Student: What is the starting design, and how does it sit on its target?

The target, a bacterial haloacid dehalogenase: MVDNDDLPSPEDLSLEAATYLQGLAEAVGELRRRCLDMLLKDNPSEAERLLGKMDDIYAILVTMDYPDAITGGLRRLTDVARGIIERTRGDITLSLRQGRLENNLKKLESRLDEHNQS

The starting minibinder: SLKALIAKIKSKIMSYYVIILALHPDDPDGEAAFEEFKAQLLEDLEEIVEEAGPEAAEAALKEFGAKNLEEAMKKEMKKHKKFMKKQMKKQ

Structure prediction before any mutation:
Amino acid sequence: MVDNDDLPSPEDLSLEAATYLQGLAEAVGELRRRCLDMLLKDNPSEAERLLGKMDDIYAILVTMDYPDAITGGLRRLTDVARGIIERTRGDITLSLRQGRLENNLKKLESRLDEHNQS
Amino acid sequence: SLKALIAKIKSKIMSYYVIILALHPDDPDGEAAFEEFKAQLLEDLEEIVEEAGPEAAEAALKEFGAKNLEEAMKKEMKKHKKFMKKQMKKQ
Repeated sequence: MVDNDDLPSPEDLSLEAATYLQGLAEAVGELRRRCLDMLLKDNPSEAERLLGKMDDIYAILVTMDYPDAITGGLRRLTDVARGIIERTRGDITLSLRQGRLENNLKKLESRLDEHNQS
Repeated sequence: SLKALIAKIKSKIMSYYVIILALHPDDPDGEAAFEEFKAQLLEDLEEIVEEAGPEAAEAALKEFGAKNLEEAMKKEMKKHKKFMKKQMKKQ
């Protein structure tokens, strides 16, 4: 099967793909910074929502259908995005577990305070 | 090179579009939210072209068919909006 007549040049595809993928990678990085800001502001629900958007962006990266000549560049950018996302997921997970510990300590303090007031 | 500068400009614009949509899920096409980010995006683009130098910046604008960075930005935003709509249909 001859595909040369119906395909853009490999050079054209690599330039457009690199541009798009680089933009998505920058967006993932900025969303990580926003997630960390939300954790600092004690808003883990918003951080989790933004992580979900980062996952959505990654799904776009892995479903892109480009010629094999650009797949090496695509793999590198998707690996970078994956790393950022997994690090962010870990940060959020740790923040949530720390919040649970704090809540359990507050419950214990409340039980002790109730005991003292009777 | 000029191709690298153009790619850098395009990728910065694309990143802002994606960020706007993620931050403002209830704003169709991100149109209202885009006005909020427009000044910052232009600042970032100006920094990119300043690093490249005035001759490269002028050549890049010519390649975009634009008088200035704002016009280039708007042209690229339309292209990326169409691309994102196409990708969303795969879901």

Tutor: All structures and binding outcomes here are computed predictions, not laboratory measurements. The binder lays its first helix across the target's helices. Its Met14, Val18, Ile19, Ala22 and Leu23 follow a largely nonpolar strip that includes target Tyr20, Gly23, Leu24, Ala27, Leu31, Leu50 and Ile57. Binder Lys10 forms a salt bridge with target Glu16. From the binder's fourth helix, Phe83, Met84 and Gln87 cover target Tyr20, Ile60 and Met64.

Student: Taking this as the working design, suppose we introduce Ser15Glu and Phe37Trp. Is binding predicted to drop?

Tutor: Yes, sharply, and no reliable pose emerges. Binder Ser15 lies against target Gly23, Glu26 and Ala27, where glutamate could be both crowded and repelled. Phe37, in the binder's second helix, only grazes target Arg34. Either edit could be responsible.

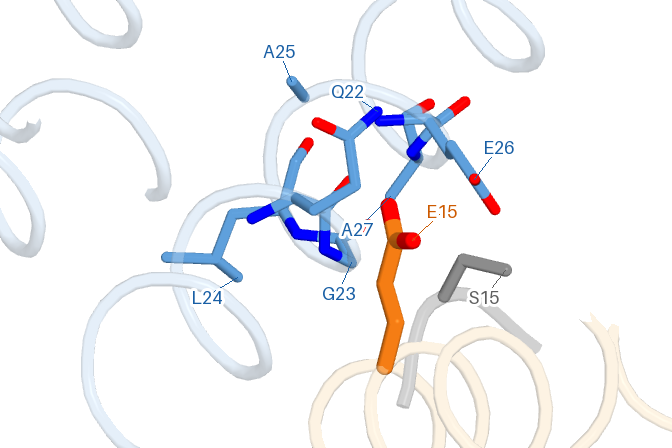
Ser15Glu on the earlier pose near target Gly23, Glu26 and Ala27, with the old side chain gray, the new one orange and target residues blue. The close-ups each come from a single predicted structure, whose polar contacts are dashed; the text counts only contacts that most of the models share.

Student: Does Lys10Leu with Phe37Trp outperform the working design?

Tutor: No, it is predicted to do far worse, with no dependable placement. Leucine cannot keep binder Lys10's salt bridge to target Glu16. But this pair shares Phe37Trp with the previous one, so the bulky tryptophan may be at fault.

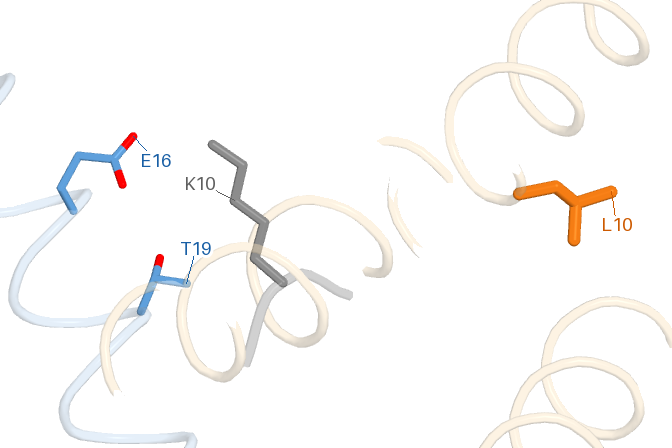
Lys10Leu on the earlier pose, beside target Glu16 and Thr19.

Student: With Lys12Arg and Met84Phe, should we expect improvement?

Tutor: No, expect no meaningful change. Binder Lys12 only brushes target Glu26, whereas arginine forms a salt bridge with it. Binder position 84 trades target Ile60 for Tyr20 and Leu24, while binder Met88 takes up Ile60 and Gln87 reaches Tyr20. New contacts need not bring a net gain, and neither edit is kept.

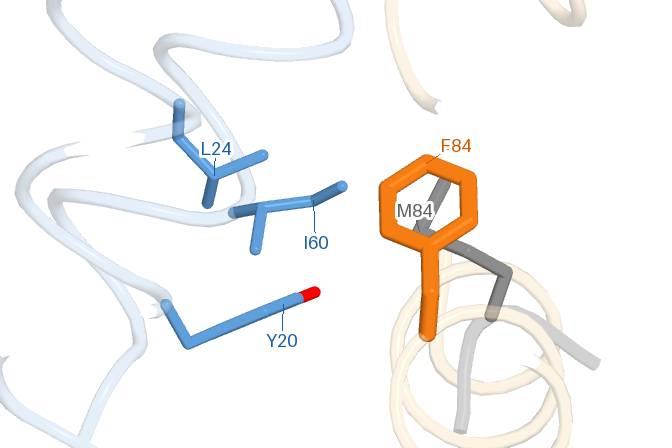
Met84Phe with target Tyr20, Leu24 and Ile60.

Student: Does binding rise after Gln40Glu?

Tutor: No, predicted binding falls steeply, leaving no credible pose. Gln40, in the binder's second helix, has no lasting contact with the target, so the contacts don't explain this.

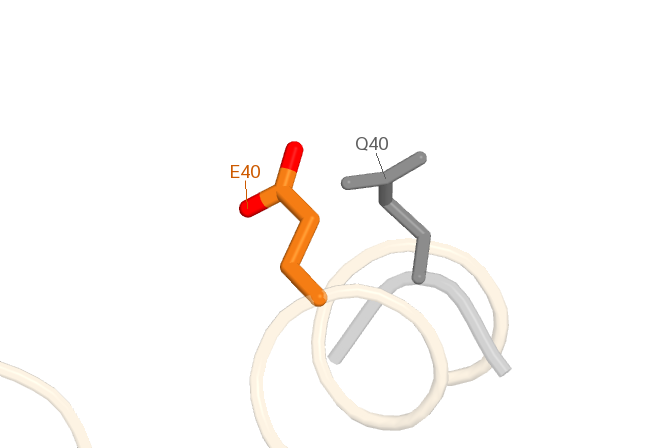
Gln40Glu on the earlier pose, with no target residue close enough to show.

Student: Judge Lys10Gln with Ile19Ser: does binding drop?

Tutor: Yes, it is predicted to drop heavily, and the binder finds no settled position. Glutamine lacks the charge that pairs with target Glu16, and serine gives up most of the nonpolar surface that binder Ile19 sets against target Ala27 and Glu30. Either loss could matter.

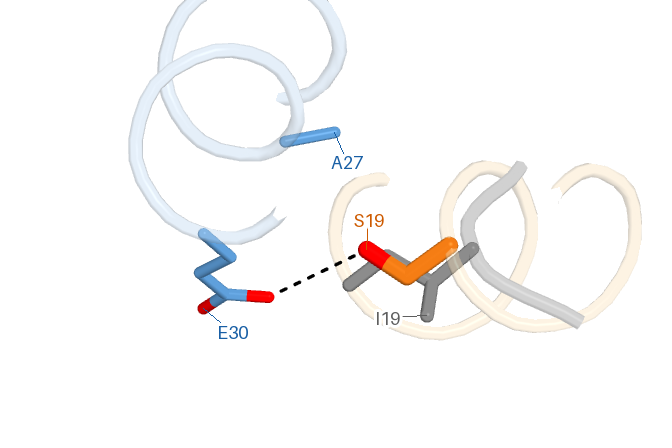
Ile19Ser with target Ala27 and Glu30.

Student: I only want edits that improve binding. Does Ile19Glu qualify?

Tutor: It doesn't; predicted binding goes far down, without a trustworthy pose. This lone edit puts a negative charge where isoleucine meets target Ala27 and Glu30. Lost nonpolar packing would fit both this and the serine variant, and repulsion from Glu30 may add to it here.

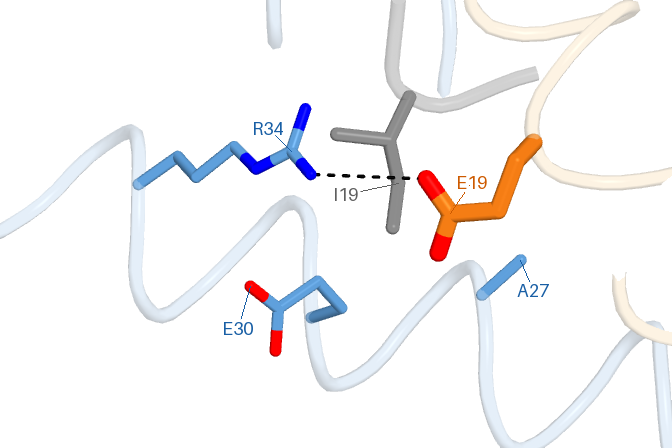
Ile19Glu with target Ala27, Glu30 and Arg34.

Student: Assume Lys12Val is introduced. Is binding predicted to drop?

Tutor: Yes, severely, with no convincing pose. The faint contact between binder Lys12 and target Glu26 hardly explains that. Arginine is tolerated in the earlier pair, so positive charge may matter, or valine may suit the helix poorly.

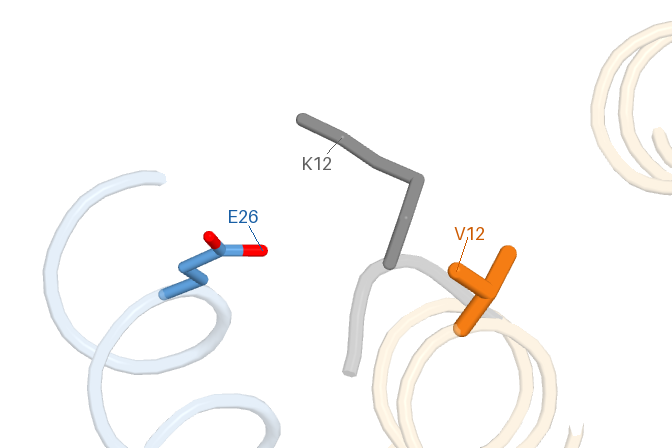
Lys12Val beside target Glu26.

Student: Is it fair to say Ala22Lys with Phe83Arg beats the working design?

Tutor: No, it is predicted to fall far short, and its placement is uncertain. Binder Ala22 nestles against target Leu31 and Lys53, its backbone hydrogen bonding to Arg49, so lysine would bring bulk and positive charge to an already positive spot. Arginine at 83 replaces a ring lying on target Tyr20 and Met64. Both are plausible causes.

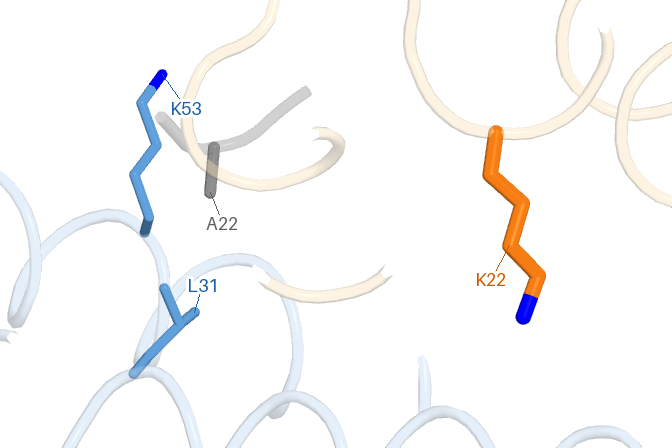
Ala22Lys on the earlier pose, with target Leu31 and Lys53.

Student: Should we expect Ala7Pro with Leu23Tyr to improve the binder?

Tutor: No, expect a large decline and no reliable pose. Binder Ala7 scarcely meets target Thr19, but proline tends to disrupt a helix. Tyrosine is also larger and more polar than binder Leu23, which rests on target Leu50.

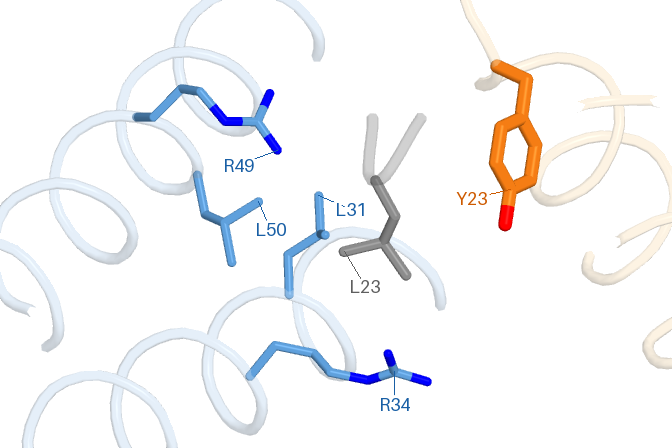
Leu23Tyr on the earlier pose, among target Leu31, Arg34, Arg49 and Leu50.

Student: Does binding rise with Leu23Tyr alone?

Tutor: No, the prediction is that it probably falls. Tyrosine leaves target Leu50 and only skims Arg34 and Arg49. The binder shifts, and its Lys10 loses the salt bridge to target Glu16. The ring may fit badly here, and the milder result suggests that proline adds to the previous decline.

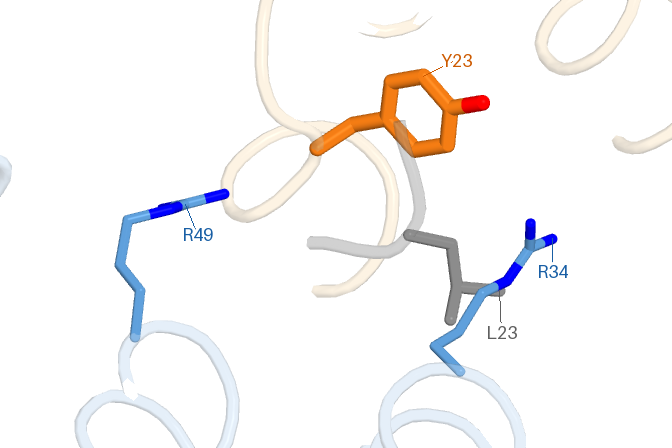
Leu23Tyr near target Arg34 and Arg49, with the old binder laid onto the new pose.

Student: How about Phe37Tyr with Phe83Met: does binding drop?

Tutor: Yes, predicted binding drops a long way, with no well-defined pose. Methionine removes the binder's aromatic ring from target Tyr20 and Met64, while tyrosine adds a hydroxyl near target Arg34. Their effects can't be separated.

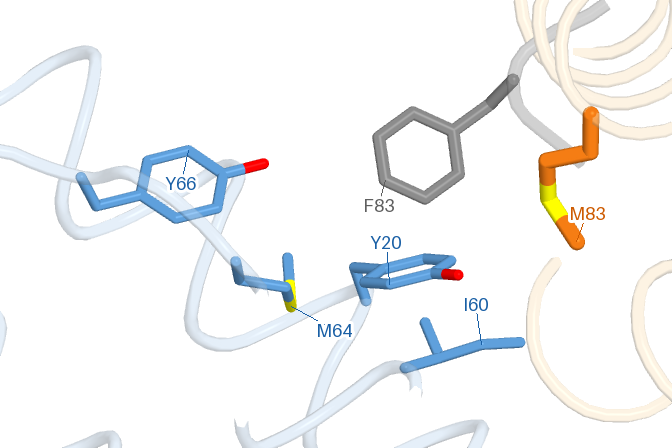
Phe83Met on the earlier pose, with target Tyr20, Ile60, Met64 and Tyr66.

Student: Does Val18Ala with Asp26Glu qualify as an improvement?

Tutor: It qualifies; predicted binding goes up greatly. Binder Val18 presses on target Leu24, Ala27 and Ile57, whereas alanine touches them only lightly. Binder position 26, in a loop, makes no steady contact before or after. A smaller side chain may let the helix seat more comfortably, though neither edit is tested alone. Both enter the working design.

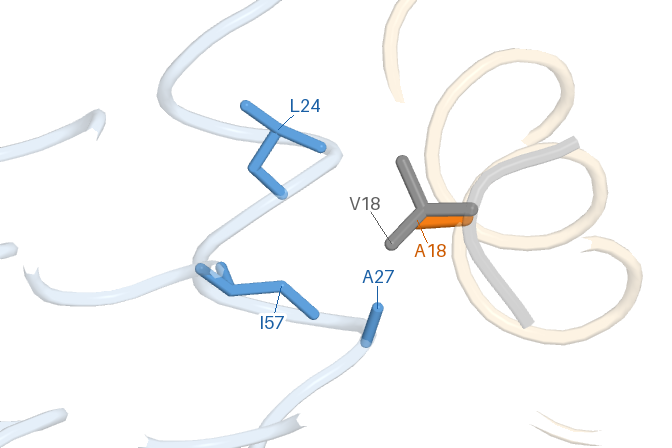
Val18Ala with target Leu24, Ala27 and Ile57.

Student: Suppose we add Met14Phe and Lys90Ile. Is binding predicted to drop?

Tutor: Yes, substantially. Binder Met14 spans target Tyr20, Gly23 and Leu24, but phenylalanine keeps only Tyr20. The pose moves, and binder Leu23 comes off target Leu50. Position 90, in the binder's fourth helix, stays off the interface, so the rigid ring is the likelier cause, though unproven.

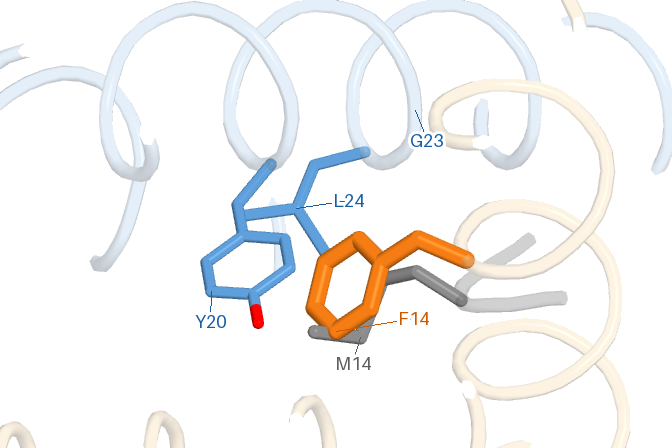
Met14Phe with target Tyr20, Gly23 and Leu24.

Student: Does Ile19Val with Ala57Gly outperform the working design?

Tutor: Yes, it is predicted to bind better. Valine keeps the contacts with target Ala27 and Glu30 and adds Leu31. Unlike serine or glutamate, it trims the side chain while staying nonpolar, which may allow a closer fit. Position 57, in the binder's third helix, has no steady contact either way, but could still contribute. Both edits are carried forward.

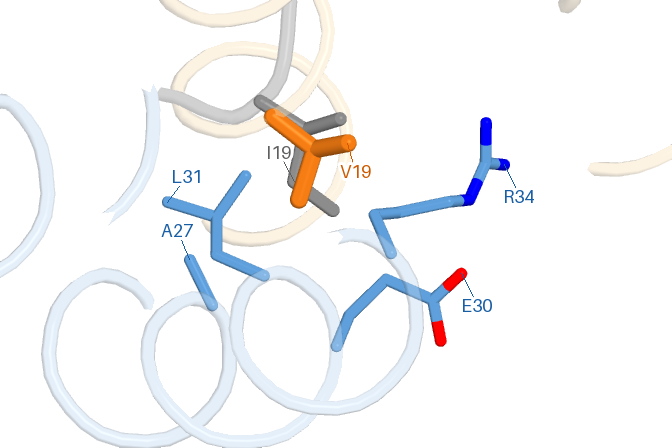
Ile19Val with target Ala27, Glu30, Leu31 and Arg34.

Student: If we introduce His80Ala, should we expect improvement?

Tutor: Yes, improvement is expected. His80, in the binder's fourth helix, leans on target Tyr20, which alanine hardly reaches. Binder Ser11 exchanges its contact with target Thr19 for a hydrogen bond to the Gly23 backbone. Binder Met84 gains target Ile60, while binder Gln91 loses its hydrogen bond to the backbone of target Asp56. Removing bulk seems to let the neighbours settle better, and the edit is kept.

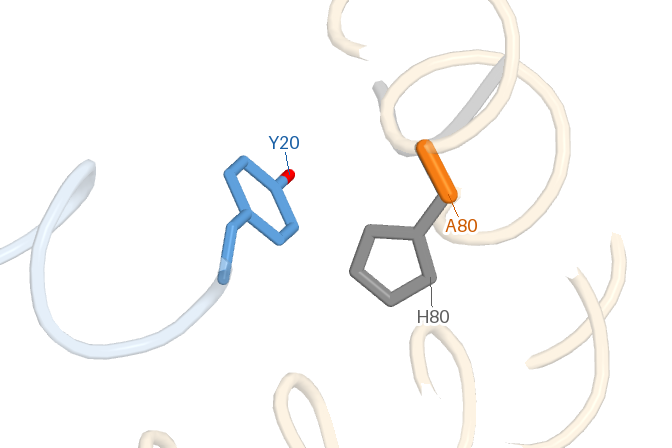
His80Ala beside target Tyr20.

Student: Does binding rise after Leu23Met and Lys79Arg?

Tutor: No, predicted binding stays about flat. Methionine keeps target Leu50 and also reaches Arg34, suggesting that a flexible nonpolar chain fits where tyrosine struggles. Binder position 79 just grazes target Tyr20 with either residue. The working design is unchanged.

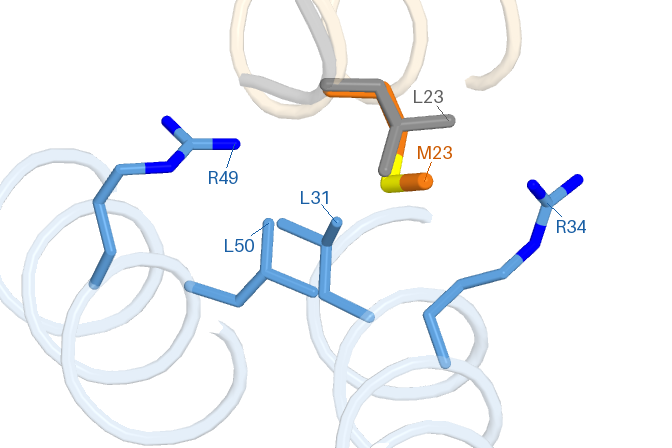
Leu23Met with target Leu31, Arg34, Arg49 and Leu50.

Student: Judge Phe37Thr: does binding drop?

Tutor: No, it holds steady in the prediction. The faint contact with target Arg34 disappears. Binder Ser11 swaps its hydrogen bond for contact with target Thr19, Phe83 trades target Ala17 for Met64, and binder Glu76 loses its hydrogen bond to target Tyr20. The ring at 37 looks dispensable in this design, though that doesn't clear the larger rings tried earlier. The edit isn't adopted.

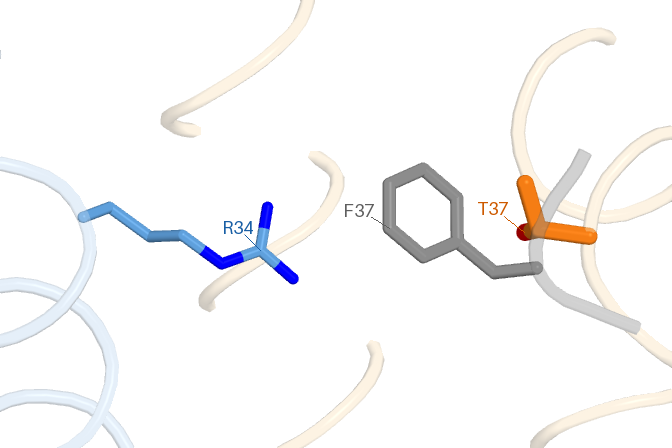
Phe37Thr near target Arg34.

Student: Would Ser15Gly count as an improvement?

Tutor: It wouldn't; predicted binding is essentially level. Binder Ser15 sits against target Gly23, while glycine lightly touches Gly23 and Ala27. Together with the glutamate variant, this suggests that smallness matters more than the hydroxyl. Serine stays.

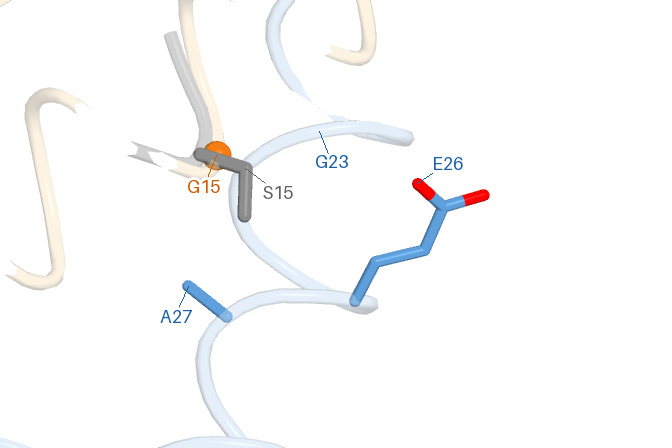
Ser15Gly with target Gly23, Glu26 and Ala27.

Student: Assume Ser11Asp and Phe83Met are introduced. Is binding predicted to drop?

Tutor: Yes, drastically, and no dependable pose remains. Aspartate would struggle to replace binder Ser11 as a hydrogen bond donor to the backbone of target Gly23, and it brings negative charge near target Glu26. Methionine removes the ring now lying on target Ala17 and Tyr20. Blame can't be assigned to just one.

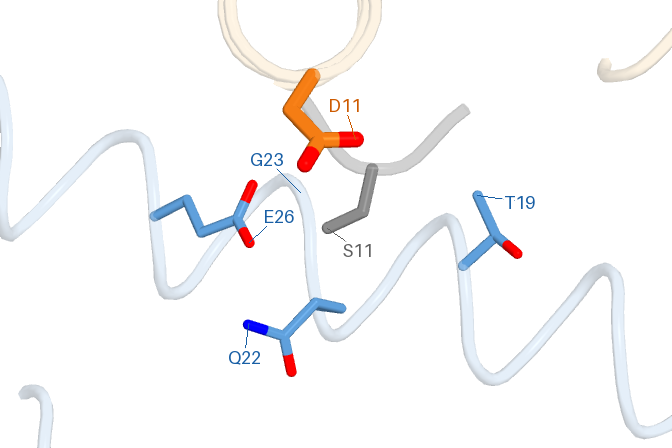
Ser11Asp with target Thr19, Gln22, Gly23 and Glu26.

Student: Which design comes out best overall?

Tutor: The one carrying Val18Ala, Ile19Val, Asp26Glu, Ala57Gly and His80Ala. It is predicted to bind far better than the start, with a confidently modelled interface.

Its sequence: SLKALIAKIKSKIMSYYAVILALHPEDPDGEAAFEEFKAQLLEDLEEIVEEAGPEAGEAALKEFGAKNLEEAMKKEMKKAKKFMKKQMKKQ

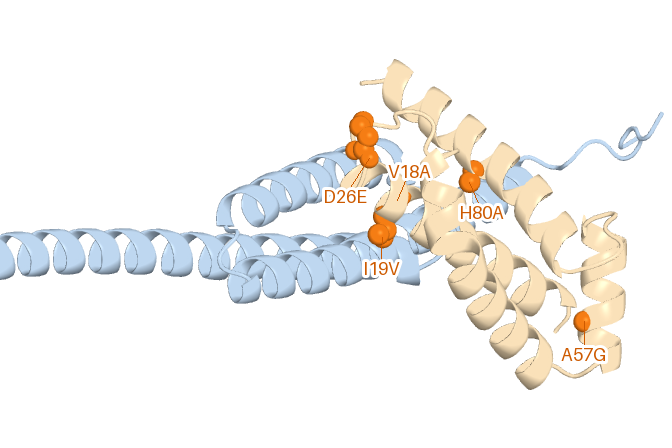
The final complex, with the target pale blue, the binder pale orange and side chains that differ from the start as orange spheres.

Student: So what does this target want from a binder?

Tutor: The predictions favor a close fit with modest side chains. Along the binder's first helix, that means flexible Met14 over target Tyr20, Gly23 and Leu24, small residues at 15, 18 and 22, and nonpolar Val19 against target Ala27, Glu30 and Leu31. Position 23 suits leucine or methionine on target Leu50. As polar anchors, binder Lys10 pairs with target Glu16, and Ser11 bonds to the backbone of target Gly23.

On the fourth helix, they favor alanine at 80, with Glu76 and aromatic Phe83 meeting target Tyr20, and Met84 and Gln87 covering target Leu24, Ile60 and Met64.

They disfavor glutamate at binder 19 or 40, valine at 12 and probably tyrosine at 23. With less certainty, because those edits come in pairs, they also argue against acids at 11 or 15, a ring at 14, lysine at 22, proline in the first helix, larger rings at 37, and replacing Lys10 or Phe83.